# Substitutions in a nanobody designed against NsrR

The target was the HTH-type transcriptional repressor NsrR from Enterobacterales.

Target sequence: MQLTSFTDYGLRALIYMASLPPDKMTSISEVTEVYGVSRNHMVKIINQLSRVGFVTAVRGKNGGIRLGKPAETIRLGDVVRALEPLSLVNCNSTFCHITPACRLKQVLQQGVQNFLEELDSHTLADMVEDNPSLYKLLLVE

Starting nanobody, numbered sequentially along the chain: QVQLQESGGGLVQPGGSLRLSCAASGTAVSKTYLGWYRQAPGKERELVASIRVKGRTYYAESVEGRFTISRDNVKNTLYLQMNSLKPEDTAMYYCRDYISDSWGQGTQVTVSS

Predicted complex (target, then binder):
């Protein structure tokens, strides 16, 4: 199972912003250079993160993007819920009359919930605070 | 409600030392993200040092090696130890709780001969 690239790079963008000094702005261009992702893809990701309040965009000469709230208050599960489609089973086909009574669907839904609950126990700050090799990698390039 | 109160500023000669204190209420210093800022006359407020919940610190280049941020969980107080002070360190110094976005009223530090 893989997260979509949208969610993956959304998490990475937030981790990069969390690794910067407090109040330091960055740009979509800088984030795309760090991760080697297309600008158009990153723009869509940043727009969604801004819509849900994880990113603040400031226009103007000294503007840019930064976290919309402290990384210590951002749960990883909330980021994934905002970015990732979390349906594992499509049951709108001819076979869906079996699925509402189907134990498989219930087990898979419980699996998704357990995954999100694990992520809810971690903050964005946890990803950067005790990770000196991450800071070296991001600062080197 | 988070309240922050700075103290320990004053007049000091170049090369001297001061320790600033920031007494906190409404939050535990061990459970929040804290920083020291300074503002010289006619300048914008700038970050001096910060300390995250698990203790990771950051220092501005202009103060690295001379200033040390720390906290005392028993006294619920944030500190800034300032050594080898220079005239360019003259400013009003503020503490900030980044999670609640609360600021203290500031304490003046003046470094002059």
């Amino acid at each position: 199972m893989q997260l979509t690239s949208f969610t993956d790079y959304g998490l990475r963008a937030l981790i990069y912003m969390a690794s910067l000094p407090p109040d330091k702005m960055t740009s979509i261009s800088e984030v795309t250079e760090v991760y080697g992702v297309s600008r158009n893809h990153m723009v869509k990701i940043i727009n969604q993160l801004s819509r849900v309040g994880f990113v603040t965009a400031v226009r103007g000469k000294n503007g840019g993007i930064r976290l919309g709230k402290p990384a210590e208050t951002i749960r990883l599960g909330d980021v994934v819920r905002a970015l990732e489609p979390l349906s594992l089973v499509n049951c709108n086909s001819t076979f869906c009359h079996i699925t509402p009574a189907c134990r498989l669907k219930q087990v898979l839904q419980q699996g998704v919930q357990n995954f999100l609950e694990e992520l809810d126990s971690h903050t964005l700050a946890d990803m950067v605070e005790d990770n000196p090799s991450l800071y070296k990698l991001l600062l080197v390039e | 409600q988070v309240q922050l109160q700075e103290s320990g500023g004053g007049l000091v000669q170049p090369g001297g030392s001061l320790r600033l204190s920031c007494a906190a209420s409404g939050t535990a210093v061990s459970k929040t993200y804290l920083g020291w800022y300074r503002q010289a006359p006619g300048k914008e407020r700038e970050l001096v040092a910060s300390i995250r919940v698990k203790g990771r610190t950051y220092y501005a280049e202009s103060v690295e090696g001379r200033f040390t941020i720390s906290r005392d969980n028993v006294k619920n107080t944030l500190y800034l130890q300032m050594n080898s002070l220079k005239p360019e360190d003259t400013a009003m110094y503020y503490c900030r709780d980044y999670i609640s976005d609360s600021w203290g009223q500031g304490t003046q530090v003046t470094v002059s001969s």

All structures and binding effects described here are computational estimates that only experiments could confirm.

## Y33E

The CDR1 substitution Y33E was predicted to be strongly deleterious. In the starting design, which served as the first template, binder Tyr33 packed against target Pro22 and Glu72. The mutant could not be placed reliably on the target, so its contacts were unknown. Glutamate probably failed because it removed a ring from beside the proline and brought negative charge close to Glu72.

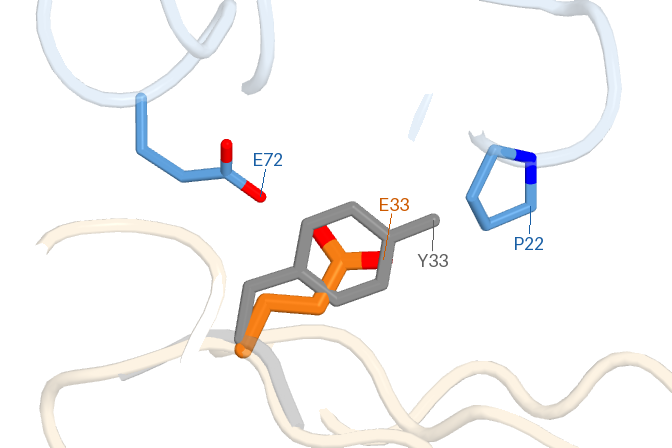
Y33E overlaid on the template pose near target Pro22 and Glu72, with the old side chain in gray, the new one in orange and target residues in blue. The close-ups each come from a single predicted structure, whose polar contacts are dashed; some don't hold up in repeat predictions, and the text doesn't count them.

## R96K and I99L

Together, R96K and I99L in CDR3 gave a predicted loss. Binder Arg96 had formed a salt bridge with target Asp23, while Ile99 rested against target Glu72. Lysine keeps the charge but lacks arginine's broad guanidinium group, and leucine branches farther from the backbone than isoleucine. Either difference might have disturbed the fit, but no dependable pose was available to distinguish them.

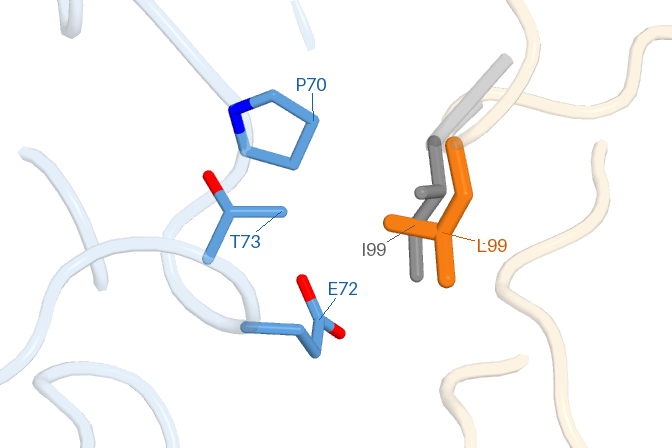
I99L beside target Pro70, Glu72 and Thr73.

## V53T and Y58R

The CDR2 mutant carrying V53T and Y58R was predicted to bind more weakly. Binder Val53 had hydrogen-bonded through its backbone to target Glu129, and Tyr58 had lain against target Pro21. The new binding mode was uncertain. Losing an aromatic face against proline was a plausible cost, although the added polarity of threonine could also have contributed.

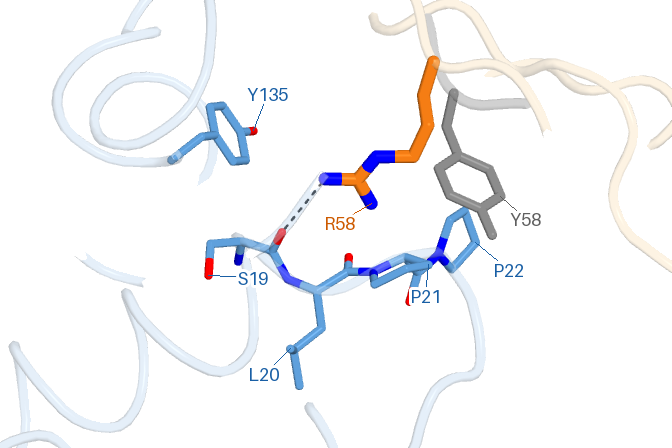
Y58R near target Ser19, Leu20, Pro21, Pro22 and Tyr135.

## G55N

The calculation disfavored G55N in CDR2. The backbone of binder Gly55 had made a hydrogen bond to target Glu129, and the mutant yielded no trustworthy pose. Glycine permits conformations and close approaches that are harder for other residues, so a side chain here may have disturbed the loop around Glu129.

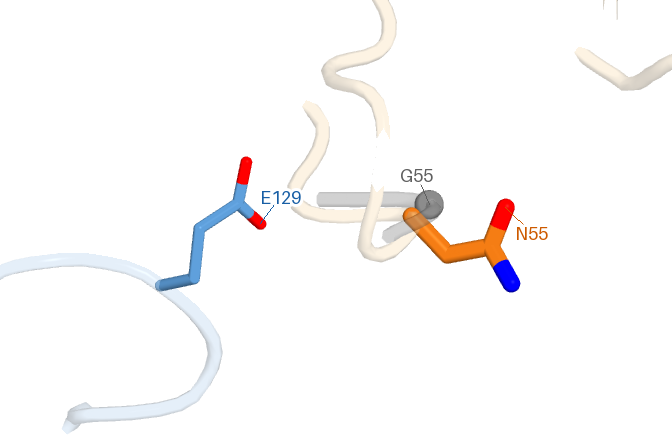
G55N next to target Glu129.

## R52Y and Y58F

A large predicted loss followed R52Y with Y58F. Binder Arg52, in CDR2, had formed a salt bridge with target Glu72 and packed against Glu129. The mutant's contacts could not be established. Phenylalanine preserved the ring that had met target Pro21, so removing a long, positive side chain from between acidic residues seemed the likelier cause, though the effects were not separated.

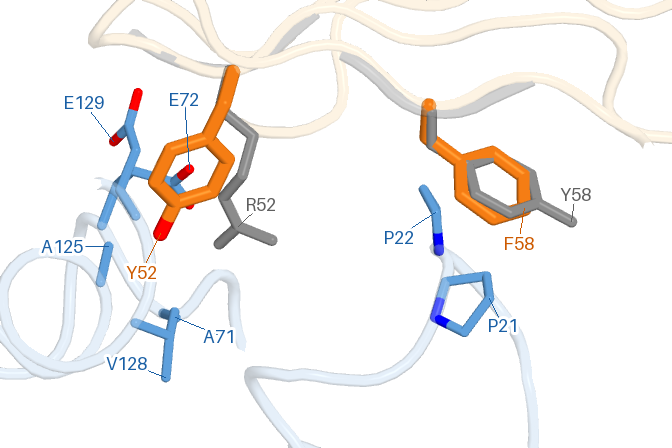
R52Y and Y58F overlaid on the template pose, with target residues including Pro21, Pro22, Glu72 and Glu129.

## R52N and Y58T

Combining R52N with Y58T was also predicted to be strongly deleterious, and again left the pose unresolved. Asparagine can donate hydrogen bonds, but has neither the reach nor the charge that arginine offered target Glu72. Threonine also removed the ring beside target Pro21, so both substitutions may have counted.

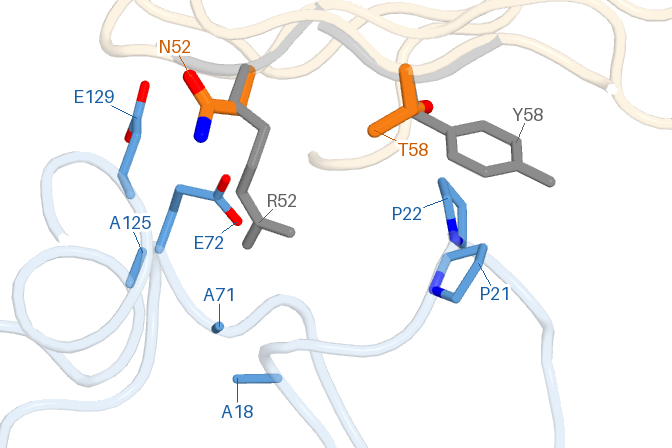
R52N and Y58T overlaid on the template pose, with target residues including Ala18, Pro21, Glu72 and Glu129.

## R56F and I99M

The pair R56F and I99M was disfavored by the calculation. Binder Arg56, in CDR2, had packed against and hydrogen-bonded to target Tyr135, and Ile99 had contacted target Glu72. A rigid ring at position 56 or a more flexible chain at 99 might have fitted poorly, but without a reliable pose neither could be singled out. The starting design remained the template.

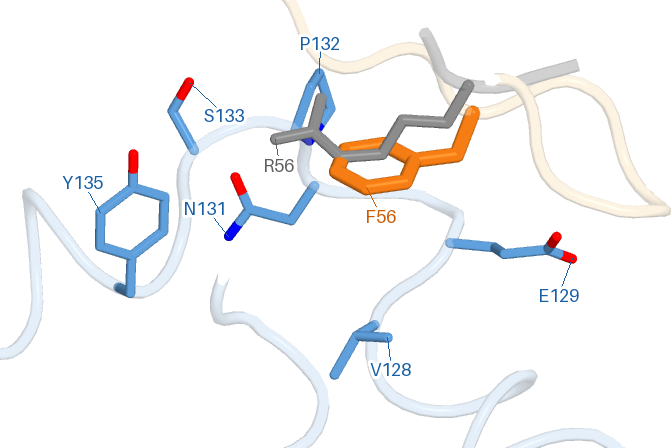
R56F among target residues including Val128, Glu129, Pro132 and Tyr135.

## R56M

R56M was predicted to be beneficial and became the new template. Binder Met56 gave up the hydrogen bond to target Tyr135 but still packed against that residue, and added packing and a backbone hydrogen bond with target Glu129. Meanwhile, the backbone bond from binder Val53 to Glu129 disappeared. A flexible, uncharged side chain apparently settled against this surface better than arginine had.

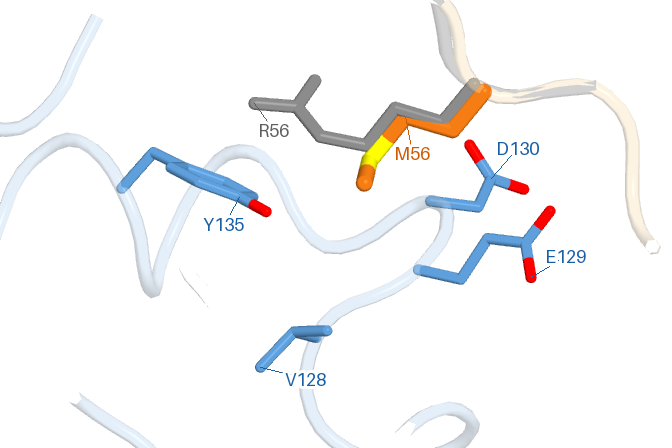
R56M beside target Val128, Glu129, Asp130 and Tyr135.

## Y98V

With Y98V in CDR3, the nanobody was predicted to bind more tightly, and the substitution was carried forward. Valine packed against target Pro22, as tyrosine had. Elsewhere, binder Lys54 gained a salt bridge with target Asp130, while framework Tyr37 lost its hydrogen bond to target Asp23. The smaller side chain may have let the nanobody shift toward the target's acidic helical residues while still covering the proline.

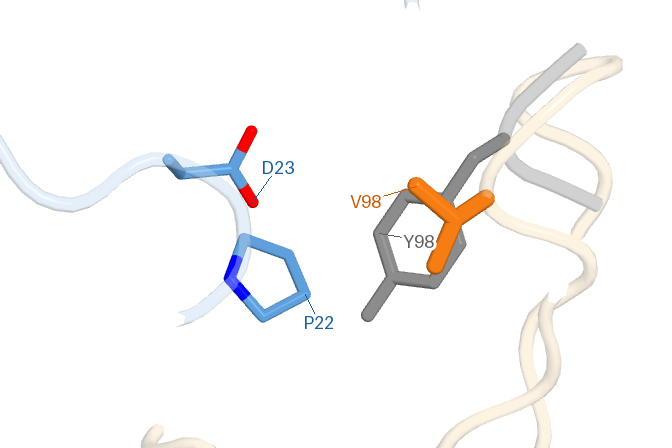
Y98V near target Pro22 and Asp23.

## V53N and R96Q

Introducing V53N and R96Q produced a large predicted loss. In the template, binder Val53 only grazed target Glu72 and Glu129, whereas Arg96 retained its salt bridge with target Asp23. Neutral glutamine cannot form that ion pair, which made it the more obvious suspect. The mutant had no dependable pose, however, and a cost from asparagine could not be excluded.

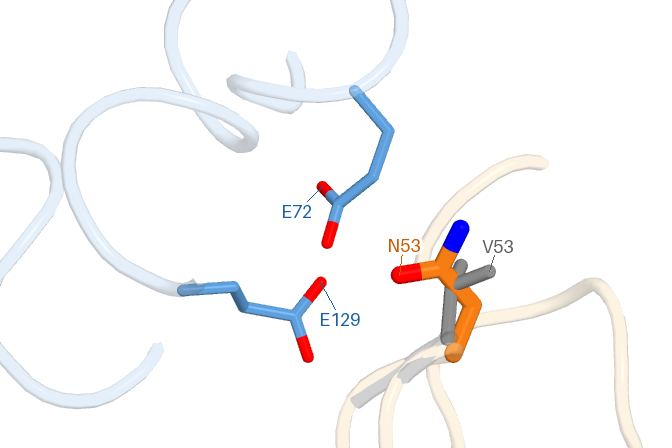
V53N near target Glu72 and Glu129.

## M56Y

M56Y was strongly disfavored by the calculation. Binder Met56 had packed against target Val128, Glu129 and Tyr135 and made a backbone hydrogen bond to Glu129. Tyrosine kept only the packing with Tyr135. The salt bridge between binder Lys54 and target Asp130 also vanished, although framework Leu47 gained contact with target Pro21. As may have happened with phenylalanine, the rigid ring seemed unable to follow the surface that methionine fitted.

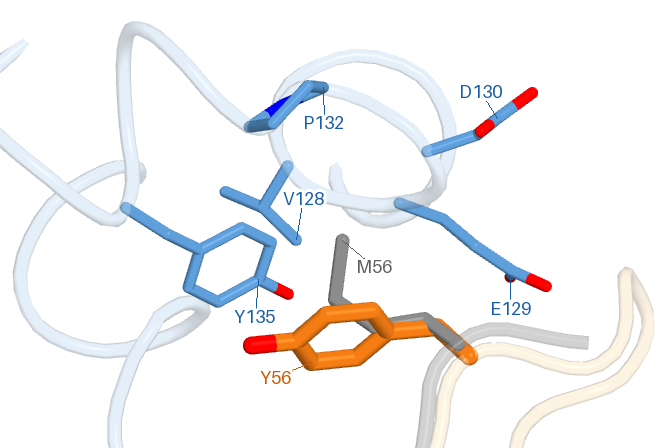
M56Y among target Val128, Glu129, Asp130, Pro132 and Tyr135.

## R52W

The R52W mutant was predicted to bind far more weakly. In the template, binder Arg52 hydrogen-bonded to the backbone of target Ala18, besides pairing with Glu72 and packing against Glu129. No convincing pose emerged with tryptophan, whose bulky, neutral ring presumably could not reproduce those interactions. This single substitution showed that replacing Arg52 could by itself cause a large predicted loss.

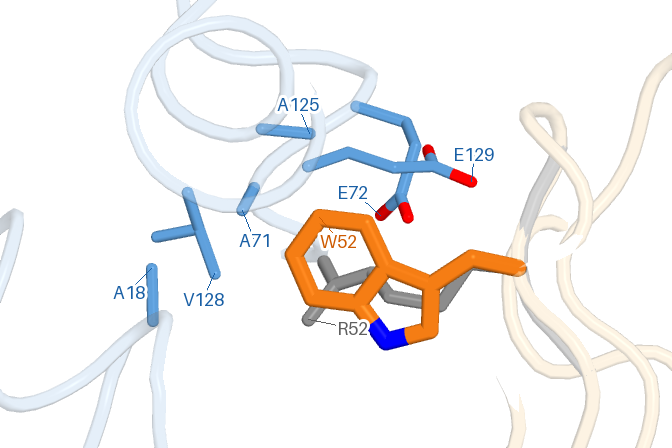
R52W overlaid on the template pose, with target residues including Ala18, Glu72 and Glu129.

## V98F

V98F was predicted to be deleterious. Phenylalanine still packed against target Pro22, and the hydrogen bond between binder Tyr37 and target Asp23 returned. However, binder Lys54 lost its salt bridge with target Asp130, and Met56 lost its backbone bond to Glu129. This largely reversed the changes seen with Y98V, suggesting that a ring here favored contact near Asp23 at the expense of CDR2.

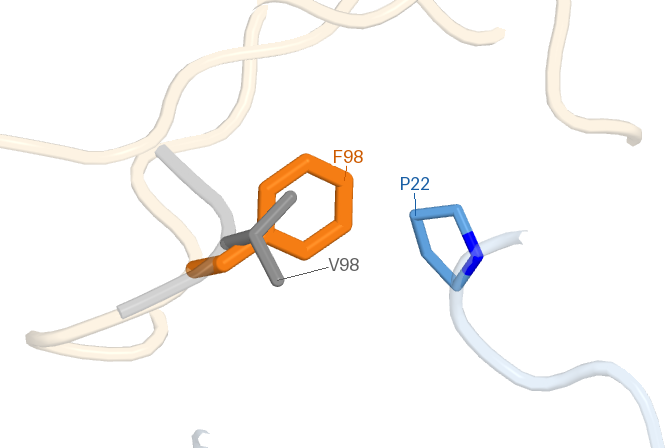
V98F against target Pro22.

## R52S

Another large predicted loss came with R52S, for which the pose was uncertain. Serine was probably too short to reach target Ala18, Glu72 and Glu129 as arginine had. Since large and small neutral replacements had all fared badly, the site appeared to need arginine's combination of length, charge and hydrogen-bond donors.

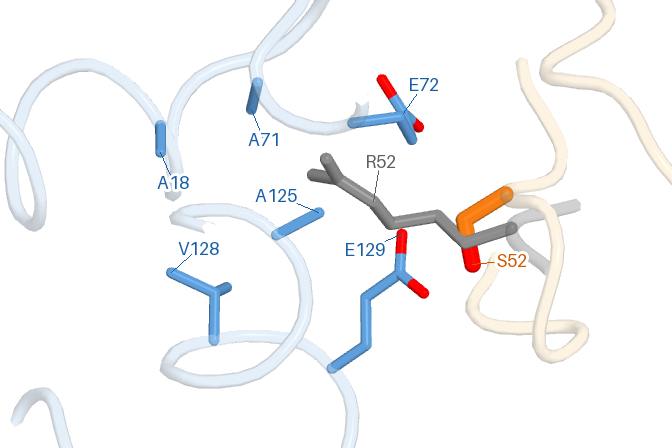
R52S near target residues including Ala18, Glu72 and Glu129.

## Y33H and V53I

Y33H and V53I together gave a predicted gain and were both adopted into the template. Binder His33 kept tyrosine's packing against target Pro22 and Glu72 and added a hydrogen bond to Glu72. Where valine had made only glancing contact, Ile53 packed against Glu72 and restored the backbone hydrogen bond to target Glu129.

Binder Arg52 lost its salt bridge with Glu72 but gained a hydrogen bond to the backbone of target Leu20, so its value evidently did not rest on that ion pair alone. A ring able to hydrogen-bond and a slightly larger aliphatic side chain both plausibly suited Glu72, but their separate contributions remained unknown.

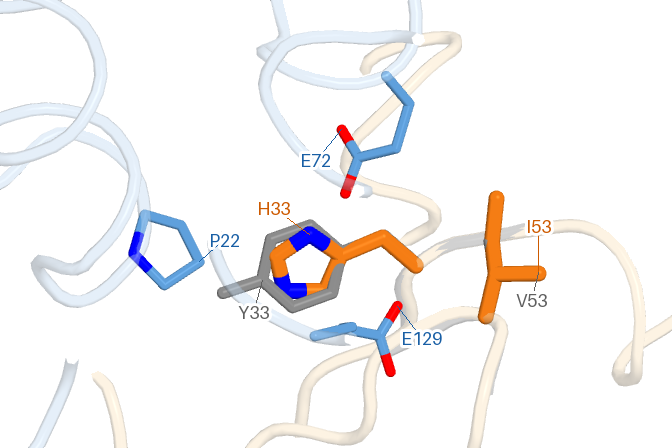
Y33H and V53I beside target Pro22, Glu72 and Glu129.

## V98D

V98D was predicted to be strongly deleterious and was not retained. Binder Val98 had provided a compact nonpolar contact with target Pro22, and the mutant could not be positioned with confidence. Aspartate is similar in size, so the likely problem was its charge, placed against a proline and near target Asp23.

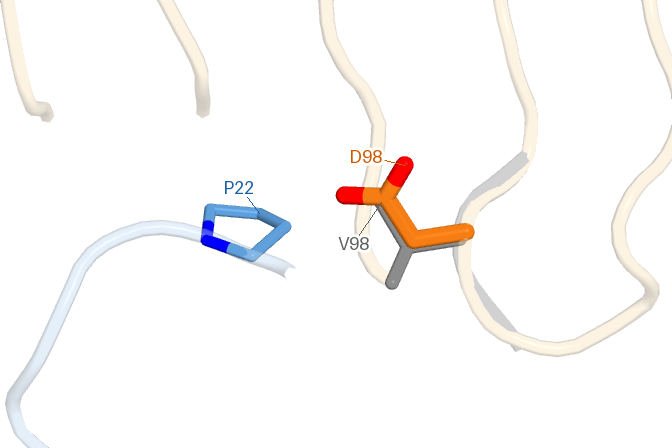
V98D overlaid on the template pose beside target Pro22.

## The resulting design and the preferences of NsrR

The best design combined Y33H, V53I, R56M and Y98V. It was predicted to bind far more tightly than the starting nanobody, with moderate confidence in the modelled interface.

Final sequence: QVQLQESGGGLVQPGGSLRLSCAASGTAVSKTHLGWYRQAPGKERELVASIRIKGMTYYAESVEGRFTISRDNVKNTLYLQMNSLKPEDTAMYYCRDVISDSWGQGTQVTVSS

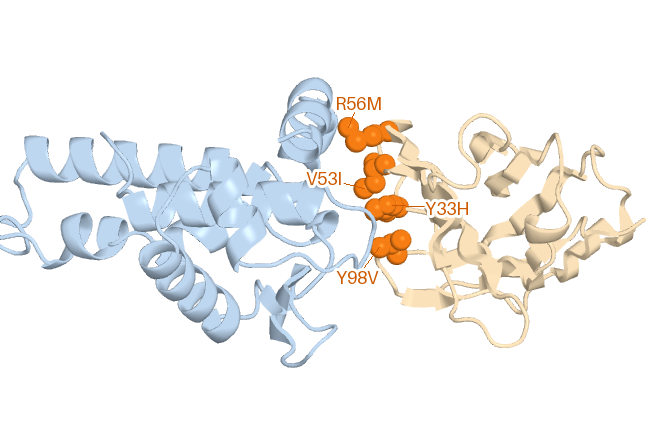
The final complex, with the target in pale blue, the binder in pale orange and side chains that differ from the start as orange spheres.

On the target loop containing Pro21, Pro22 and Asp23, the predictions favored nonpolar or ring surfaces against the prolines, supplied by binder His33, Leu47, Tyr58 and Val98. Position 98 did best with a small hydrophobic side chain, and Arg96 supplied the positive partner for Asp23. Target Glu72 was met by the hydrogen-bonding ring of His33 and the aliphatic side chains of Ile53 and Ile99.

CDR2 carried the rest of the modelled interface. Binder Arg52 reached the backbone of target Ala18 and Leu20, Lys54 paired with Asp126 and Asp130, and the backbone of residues 53 to 56 hydrogen-bonded to Glu129. The calculation favored glycine over asparagine at 55 and flexible methionine at 56, which finally packed against target Val128, Glu129 and Pro132.

The predictions argued against acidic residues at binder positions 33 and 98, aromatic rings at 56 and 98, and every tested replacement of Arg52. They also supported keeping Tyr58, Arg96 and Ile99, though less firmly, because those residues were only ever changed alongside another.